The target is a polyketide cyclase from Devosiaceae.

Target sequence: MFPSRTISLVIERPCAEVYAFLADPRTLAQWTEGLLHEPLIALDTWTWTTAHDGQPVVIHFTPPNQHGVLDIRLDLVDLIERHYRVRVFTNGTATELCCTVLQSAGEDDAHFASECEWLRTDLKLLKTFLEARSV

Starting binder: SFNKKGYLRHLIARAFSYYAKKGIRRPKAEGIASTKALIKRLEELRKTASGELKKALQEIIDASKARLKKLQQ

Co-folded model of the target and the binder:
């Protein structure tokens, strides 16, 4: 058993709108605003790759589904994989977004706590971006 | 706002640095296999690519081959 943390927040936009934005890898580039200086290249529709500082990275997106599943797997190829378990569902007129992460084998408790704080901050930025966006 | 536009890139950089420094890796055979599979996929895409896409693919291929060489030593 590995320690876990779930982070949730409310995005004041309809769930169909939030889901459609997050499910399309191409629309996520708008949110990141030049997050990657290296090109983000599609290996296929749901599998993308880039290099960061000479390290290859593969990003797996979840294909469209009827269950609000939006998992992202960050595959560091010869290193381990990080799996962000993302779910969205309707909360009144808004969207509840949940993201669960598991502590990796051999990962320090302090590093896992830092990753959770980084994730919380990133999800708050996503919320602000989506709520400010013209649809 | 400026500090936050690089956040996912920062996440990737920190993950790579941490796991590499701590030695938290896939088993050697799995790391080799994963790296070879990526190279094969990238080389197939490069065959029909041109311009900036071809350059970007070659950059990732070169990085992956350098990693593979280190893994096989």
């Amino acid at each position: 058993m590995f320690p876990s943390r779930t982070i949730s927040l409310v995005i004041e936009r309809p769930c169909a709108e939030v889901y459609a934005f997050l499910a399309d890898p191409r629309t996520l580039a708008q949110w990141t605003e030049g997050l990657l200086h290296e090109p983000l290249i599609a290996l296929d529709t749901w599998t993308w790759t880039t290099a960061h500082d000479g390290q290859p990275v593969v990003i797996h997106f979840t294909p469209p589904n009827q269950h609000g599943v939006l998992d992202i797997r960050l595959d560091l190829v010869d290193l381990i994989e990080r799996h962000y378990r993302v779910r969205v569902f309707t909360n009144g007129t808004a969207t509840e977004l949940c993201c669960t992460v598991l502590q990796s084998a051999g990962e320090d408790d302090a590093h896992f706590a830092s990753e959770c704080e980084w994730l919380r901050t990133d999800l708050k930025l996503l919320k602000t971006f989506l709520e400010a966006r013209s649809v | 706002s400026f500090n936050k536009k690089g956040y996912l890139r920062h996440l990737i950089a920190r993950a790579f640095s941490y796991y590499a420094k701590k030695g938290i890796r896939r088993p050697k055979a799995e790391g080799i296999a994963s790296t070879k599979a990526l190279i094969k996929r990238l080389e197939e895409l490069r065959k029909t690519a041109s311009g900036e896409l071809k350059k970007a693919l070659q950059e990732i291929i070169d990085a992956s081959k350098a990693r593979l060489k280190k893994l096989q030593q």

All structures and outcomes here come from comparing computed models, and none is measured.

## Mutant 1: L38R

L38R, in the binder's second helix, makes the starting design far less likely to bind, by the model. The leucine rests against target P56 and V58. Arginine keeps both contacts and adds hydrogen bonds to target T49 and the T50 backbone, but binder I60 loses those same two residues, and binder A63 leaves target G54. The longer side chain may gain its bonds by displacing the third helix. The starting design remains the parent.

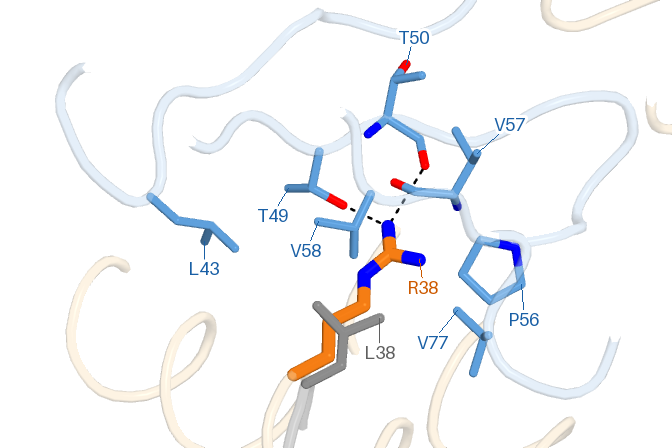
L38R near target T49, T50, P56 and V58, with the old side chain gray, the new one orange and target residues blue. Only one of the repeated predictions is pictured each time, with dashes for its possible hydrogen bonds; the text counts only contacts that most of the models share.

## Mutant 2: T35D

With T35D, also in the second helix, the design ranks worse. Threonine only grazes target V77 and D78, while aspartate settles against V77. Placing a negative charge near D78 is a plausible cost, though contacts also shift elsewhere, with binder L42 losing target L43. The parent keeps T35.

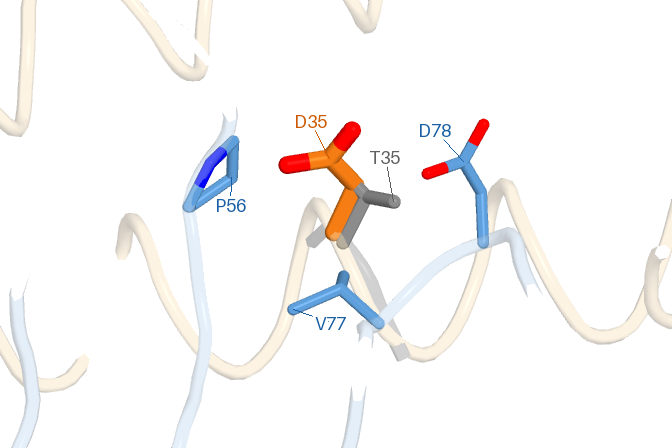
T35D beside target P56, V77 and D78.

## Mutant 3: L38W

L38W gives a much poorer predicted binder and is dropped. Tryptophan keeps target V58 and trades P56 for L43 and V77, while binder R41 loses target L43 and binder L53 loses target I41. As with arginine, a larger residue makes new contacts while others give up theirs, which suggests that this site suits something of leucine's size.

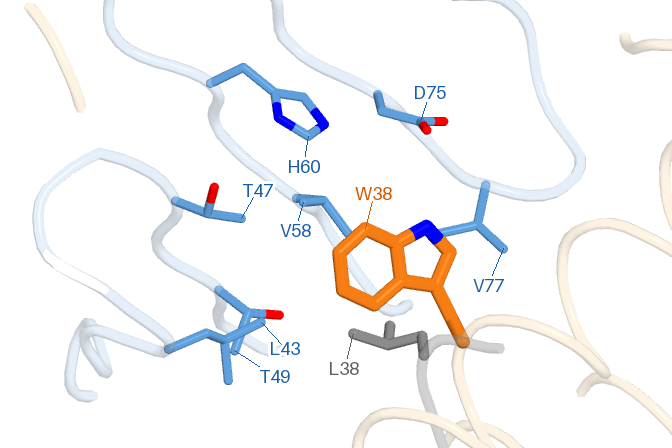
L38W among target L43, V58 and V77.

## Mutant 4: G31K

The modelled interface deteriorates sharply with G31K. This glycine in the second helix lies just within reach of target D78. Lysine might seem a natural partner for that acid, but the mutant cannot be placed reliably on the target, so no contacts explain the result. There may simply be no room for a long side chain. Glycine stays.

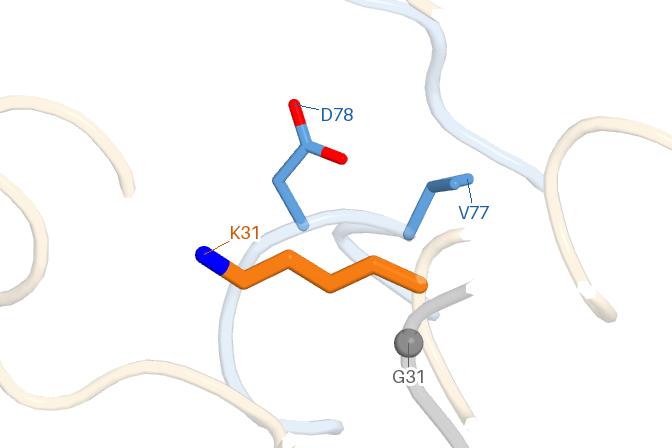
G31K with target V77 and D78.

## Mutant 5: K4A

K4A leaves the ranking about the same. The lysine, in the binder's opening loop, has no consistent partner, whereas alanine touches target W31. That small nonpolar contact appears to add little, and the edit is not kept.

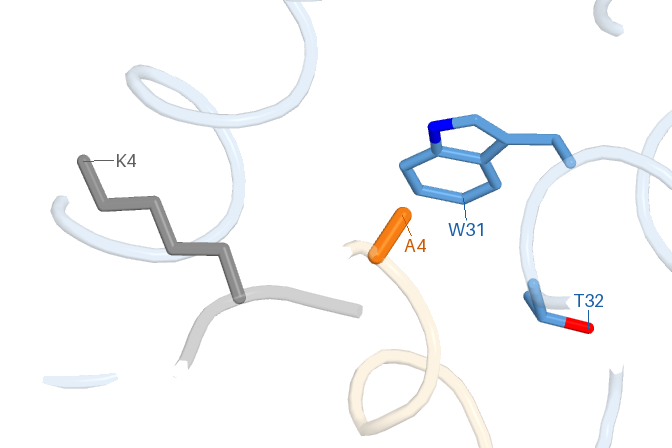
K4A near target W31 and T32, with the old binder laid onto the new pose.

## Mutant 6: L57I

L57I, in the third helix, yields a better predicted binder and becomes the parent. Both side chains lie against I41 on a target strand, and the only other change is that binder L38 loses target P56. The contacts do not explain the gain, although isoleucine, which branches closer to the backbone, may fit I41 more snugly.

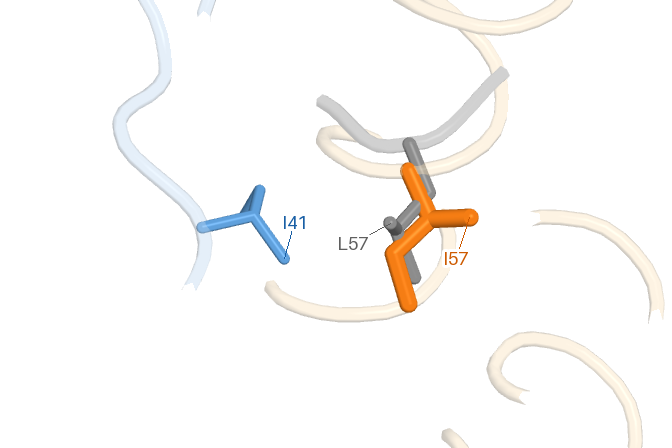
L57I against target I41.

## Mutant 7: S34R

The modelled interface improves with S34R, in the second helix. Serine merely touches target V77, while arginine forms a salt bridge with target D75 and a hydrogen bond to the V77 backbone. A long, positive side chain seems well matched to this acidic stretch. Farther away, binder R14 gains a salt bridge with target E115, and binder Y19 a hydrogen bond to target S104. The edit is carried forward.

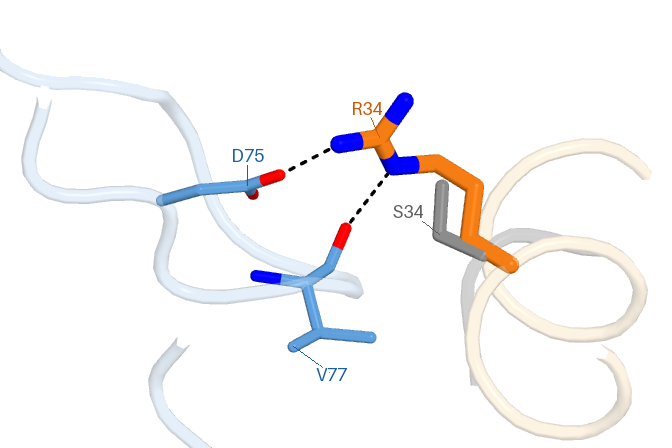
S34R with target D75 and V77.

## Mutant 8: Y19T

Y19T, in the first helix, ranks about level with the parent. Tyrosine lies against target I80 and R82 and hydrogen-bonds to S104 and E107. Threonine instead meets target L76 and L79, and binder I24 gains a backbone hydrogen bond with target I80. The new contacts may offset the lost ones. The parent is unchanged.

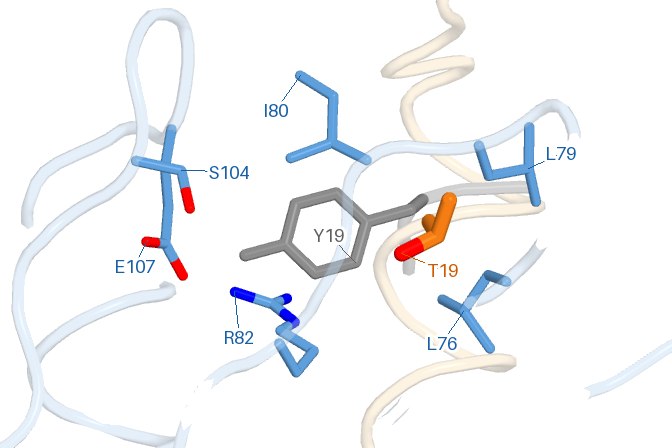
Y19T among target L76, L79, I80, R82, S104 and E107.

## Mutant 9: Y19N

By the model, Y19N is about as likely to bind as the parent. Asparagine gives up tyrosine's bonds to target S104 and E107, but touches L79 and hydrogen-bonds to R82 and the I80 backbone. This mixed polar and nonpolar patch apparently offers smaller side chains other partners. Y19 is retained.

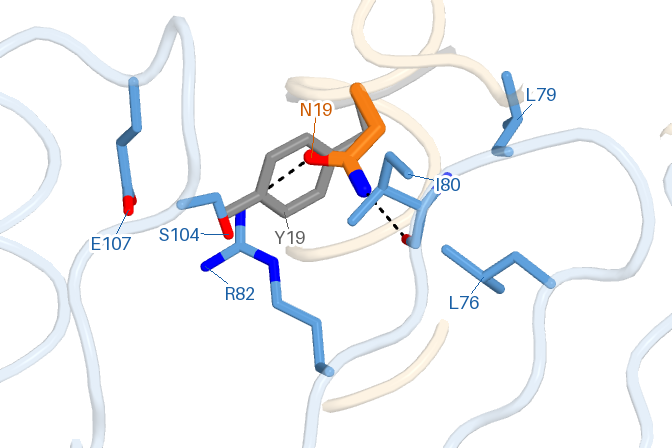
Y19N among target L79, I80, R82, S104 and E107.

## Mutant 10: F16V

F16V, in the first helix, ranks better and joins the parent. Phenylalanine contacts target D53 and Q55, whereas valine contacts H52 and Q55. A compact side chain may sit more easily than a large ring against this polar turn. Elsewhere, binder Y19 picks up target L76, and binder R34 exchanges its hydrogen bond to target V77 for a packing contact.

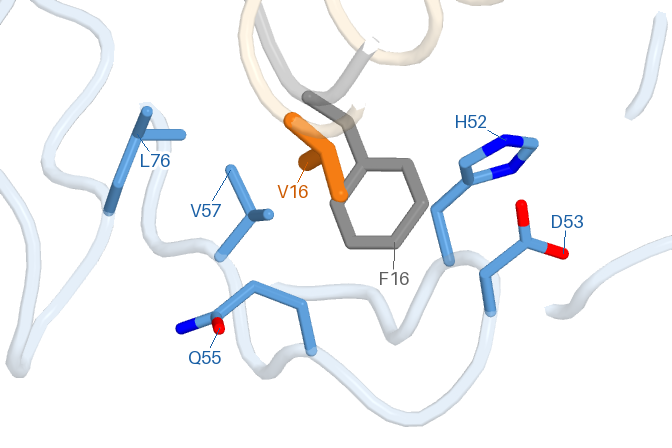
F16V beside target H52, D53 and Q55.

## Mutant 11: A20G, K22R, I24V

Together, A20G, K22R and I24V make no clear difference to the ranking. They lie where the first helix runs into a loop. Position 20 still only brushes target L79, arginine loses the salt bridge that K22 makes with target D108, and valine keeps target I80 but not G106. That salt bridge thus looks dispensable, though the edits could mask one another. None is kept.

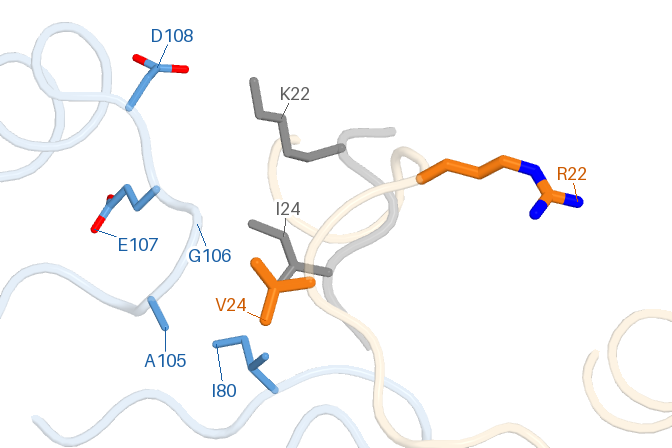
I24V and K22R near target I80, G106 and D108.

## Mutant 12: K5Y, Y7F, R9G

The combination of K5Y, Y7F and R9G is more likely to bind, by the model, and becomes the parent. Position 5, in the opening loop, stays at the fringe near target W31. In the first helix, Y7 contacts target W31, D122 and L125, while phenylalanine, lacking the hydroxyl, lies against L119, D122 and L123. Glycine gives up R9's salt bridge and hydrogen bond to target E38.

Next door, binder H10 gains contact with target L35 and a hydrogen bond to D122. This end of the helix may be seating more closely, but no single edit can take the credit.

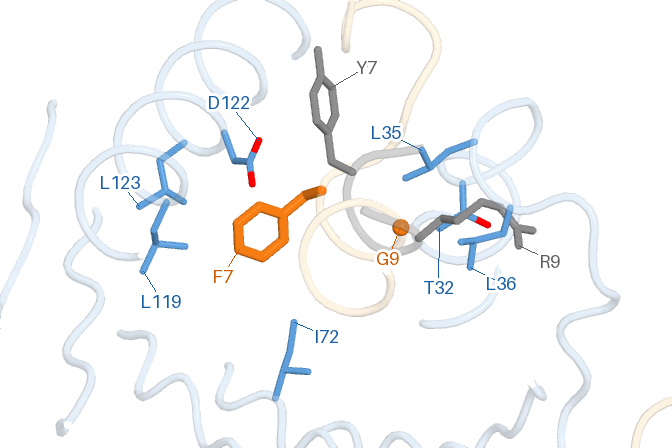
Y7F and R9G with target L35, L36, L119, D122 and L123.

## Mutant 13: R14Y, Y18I, R67S

R14Y, Y18I and R67S produce a poorer predicted binder, so the parent stands. In the first helix, tyrosine at 14 still meets target E115 and W118 and bonds to the E115 backbone, but cannot replace arginine's salt bridges with E115 and D122. Isoleucine at 18 loses tyrosine's contacts with target E107 and H111 and its hydrogen bonds to D108. In the third helix, serine at 67 keeps target P56 but loses the salt bridge with D78. Each edit removes bonds to acidic target side chains, a likely cost that cannot be divided among the three.

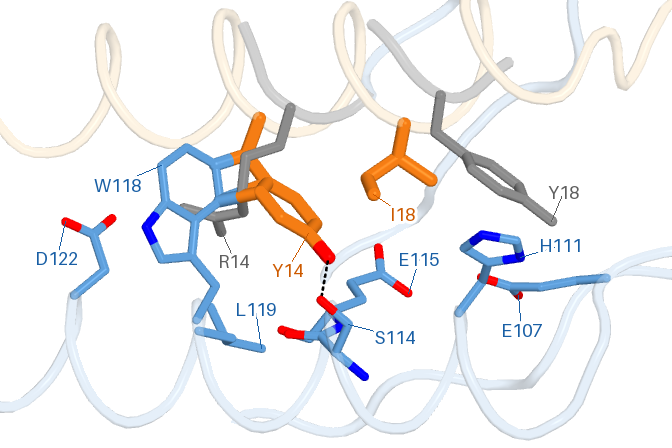
R14Y and Y18I with target E107, H111, E115, W118 and D122.

## Mutant 14: I24K

The ranking holds steady with I24K. This loop residue moves from target I80 and G106 to A105, and binder R14 loses its salt bridge with target E115. The position seems tolerant, perhaps because a loop can leave lysine's charge in water. The parent keeps I24.

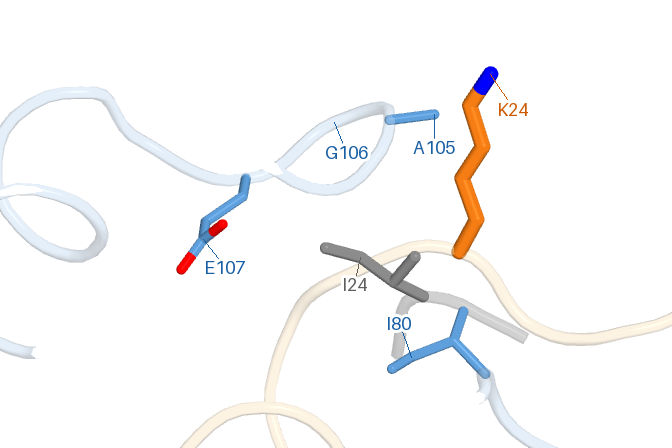
I24K near target I80, A105 and G106.

## Mutant 15: F7L

F7L is neither a better nor a poorer predicted binder. Leucine retains target D122 and L123 and lets go of L119, suggesting that a nonpolar side chain can serve here without being aromatic. F7 stays.

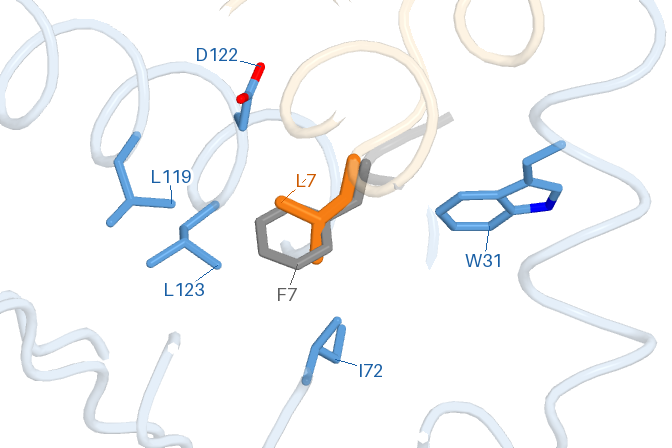
F7L against target L119, D122 and L123.

## Mutant 16: K4D, E59I, K70E

With K4D, E59I and K70E, the design ranks much as the parent does. Position 4 still skims target W31. In the third helix, position 59 touches target P39 as either residue, and position 70 has no lasting partner. Charge appears to matter little at these peripheral sites, and the edits are set aside.

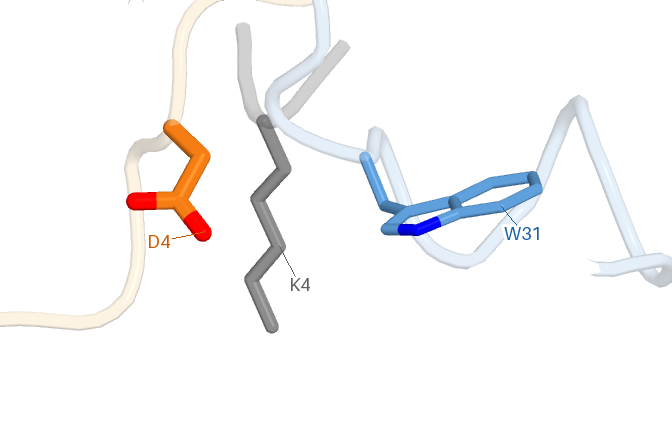
K4D near target W31, with the old binder laid onto the new pose.

## The best design and what the target favors

Mutant 12 is the best overall. It carries K5Y, Y7F, R9G, F16V, S34R and L57I, ranks far better than the start, and has a confidently predicted interface.

Final binder: SFNKYGFLGHLIARAVSYYAKKGIRRPKAEGIARTKALIKRLEELRKTASGELKKAIQEIIDASKARLKKLQQ

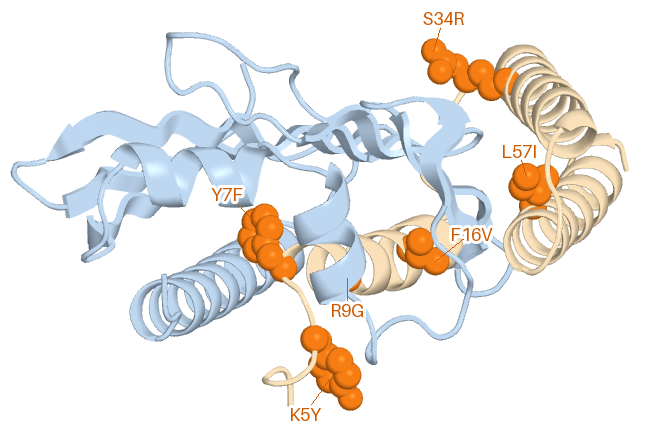
The whole final complex, with the target pale blue, the binder pale orange and side chains that differ from the start as orange spheres.

The predictions favor a binder that pairs well-fitted nonpolar side chains with partners for the target's acids. On the first helix, that means phenylalanine or leucine at 7 against target L123, and a compact valine at 16 beside target H52 and Q55. Binder L8, L11 and I12 add nonpolar contacts, though no edit tests them. On the other helices, the favored choices are leucine at 38 against target V58 and isoleucine at 57 against target I41.

Among the polar contacts, the models prefer arginine at 34, reaching target D75. As a group, they also favor R14 facing target E115 and D122, Y18 bonding to target D108, and R67 pairing with target D78. Binder positions 4, 19 and 24 accept varied side chains.

The changes to avoid, by these predictions, are bulky residues at 38, lysine in place of G31, an acid at 35 near target D78, and the joint removal of the bonds made by binder R14, Y18 and R67.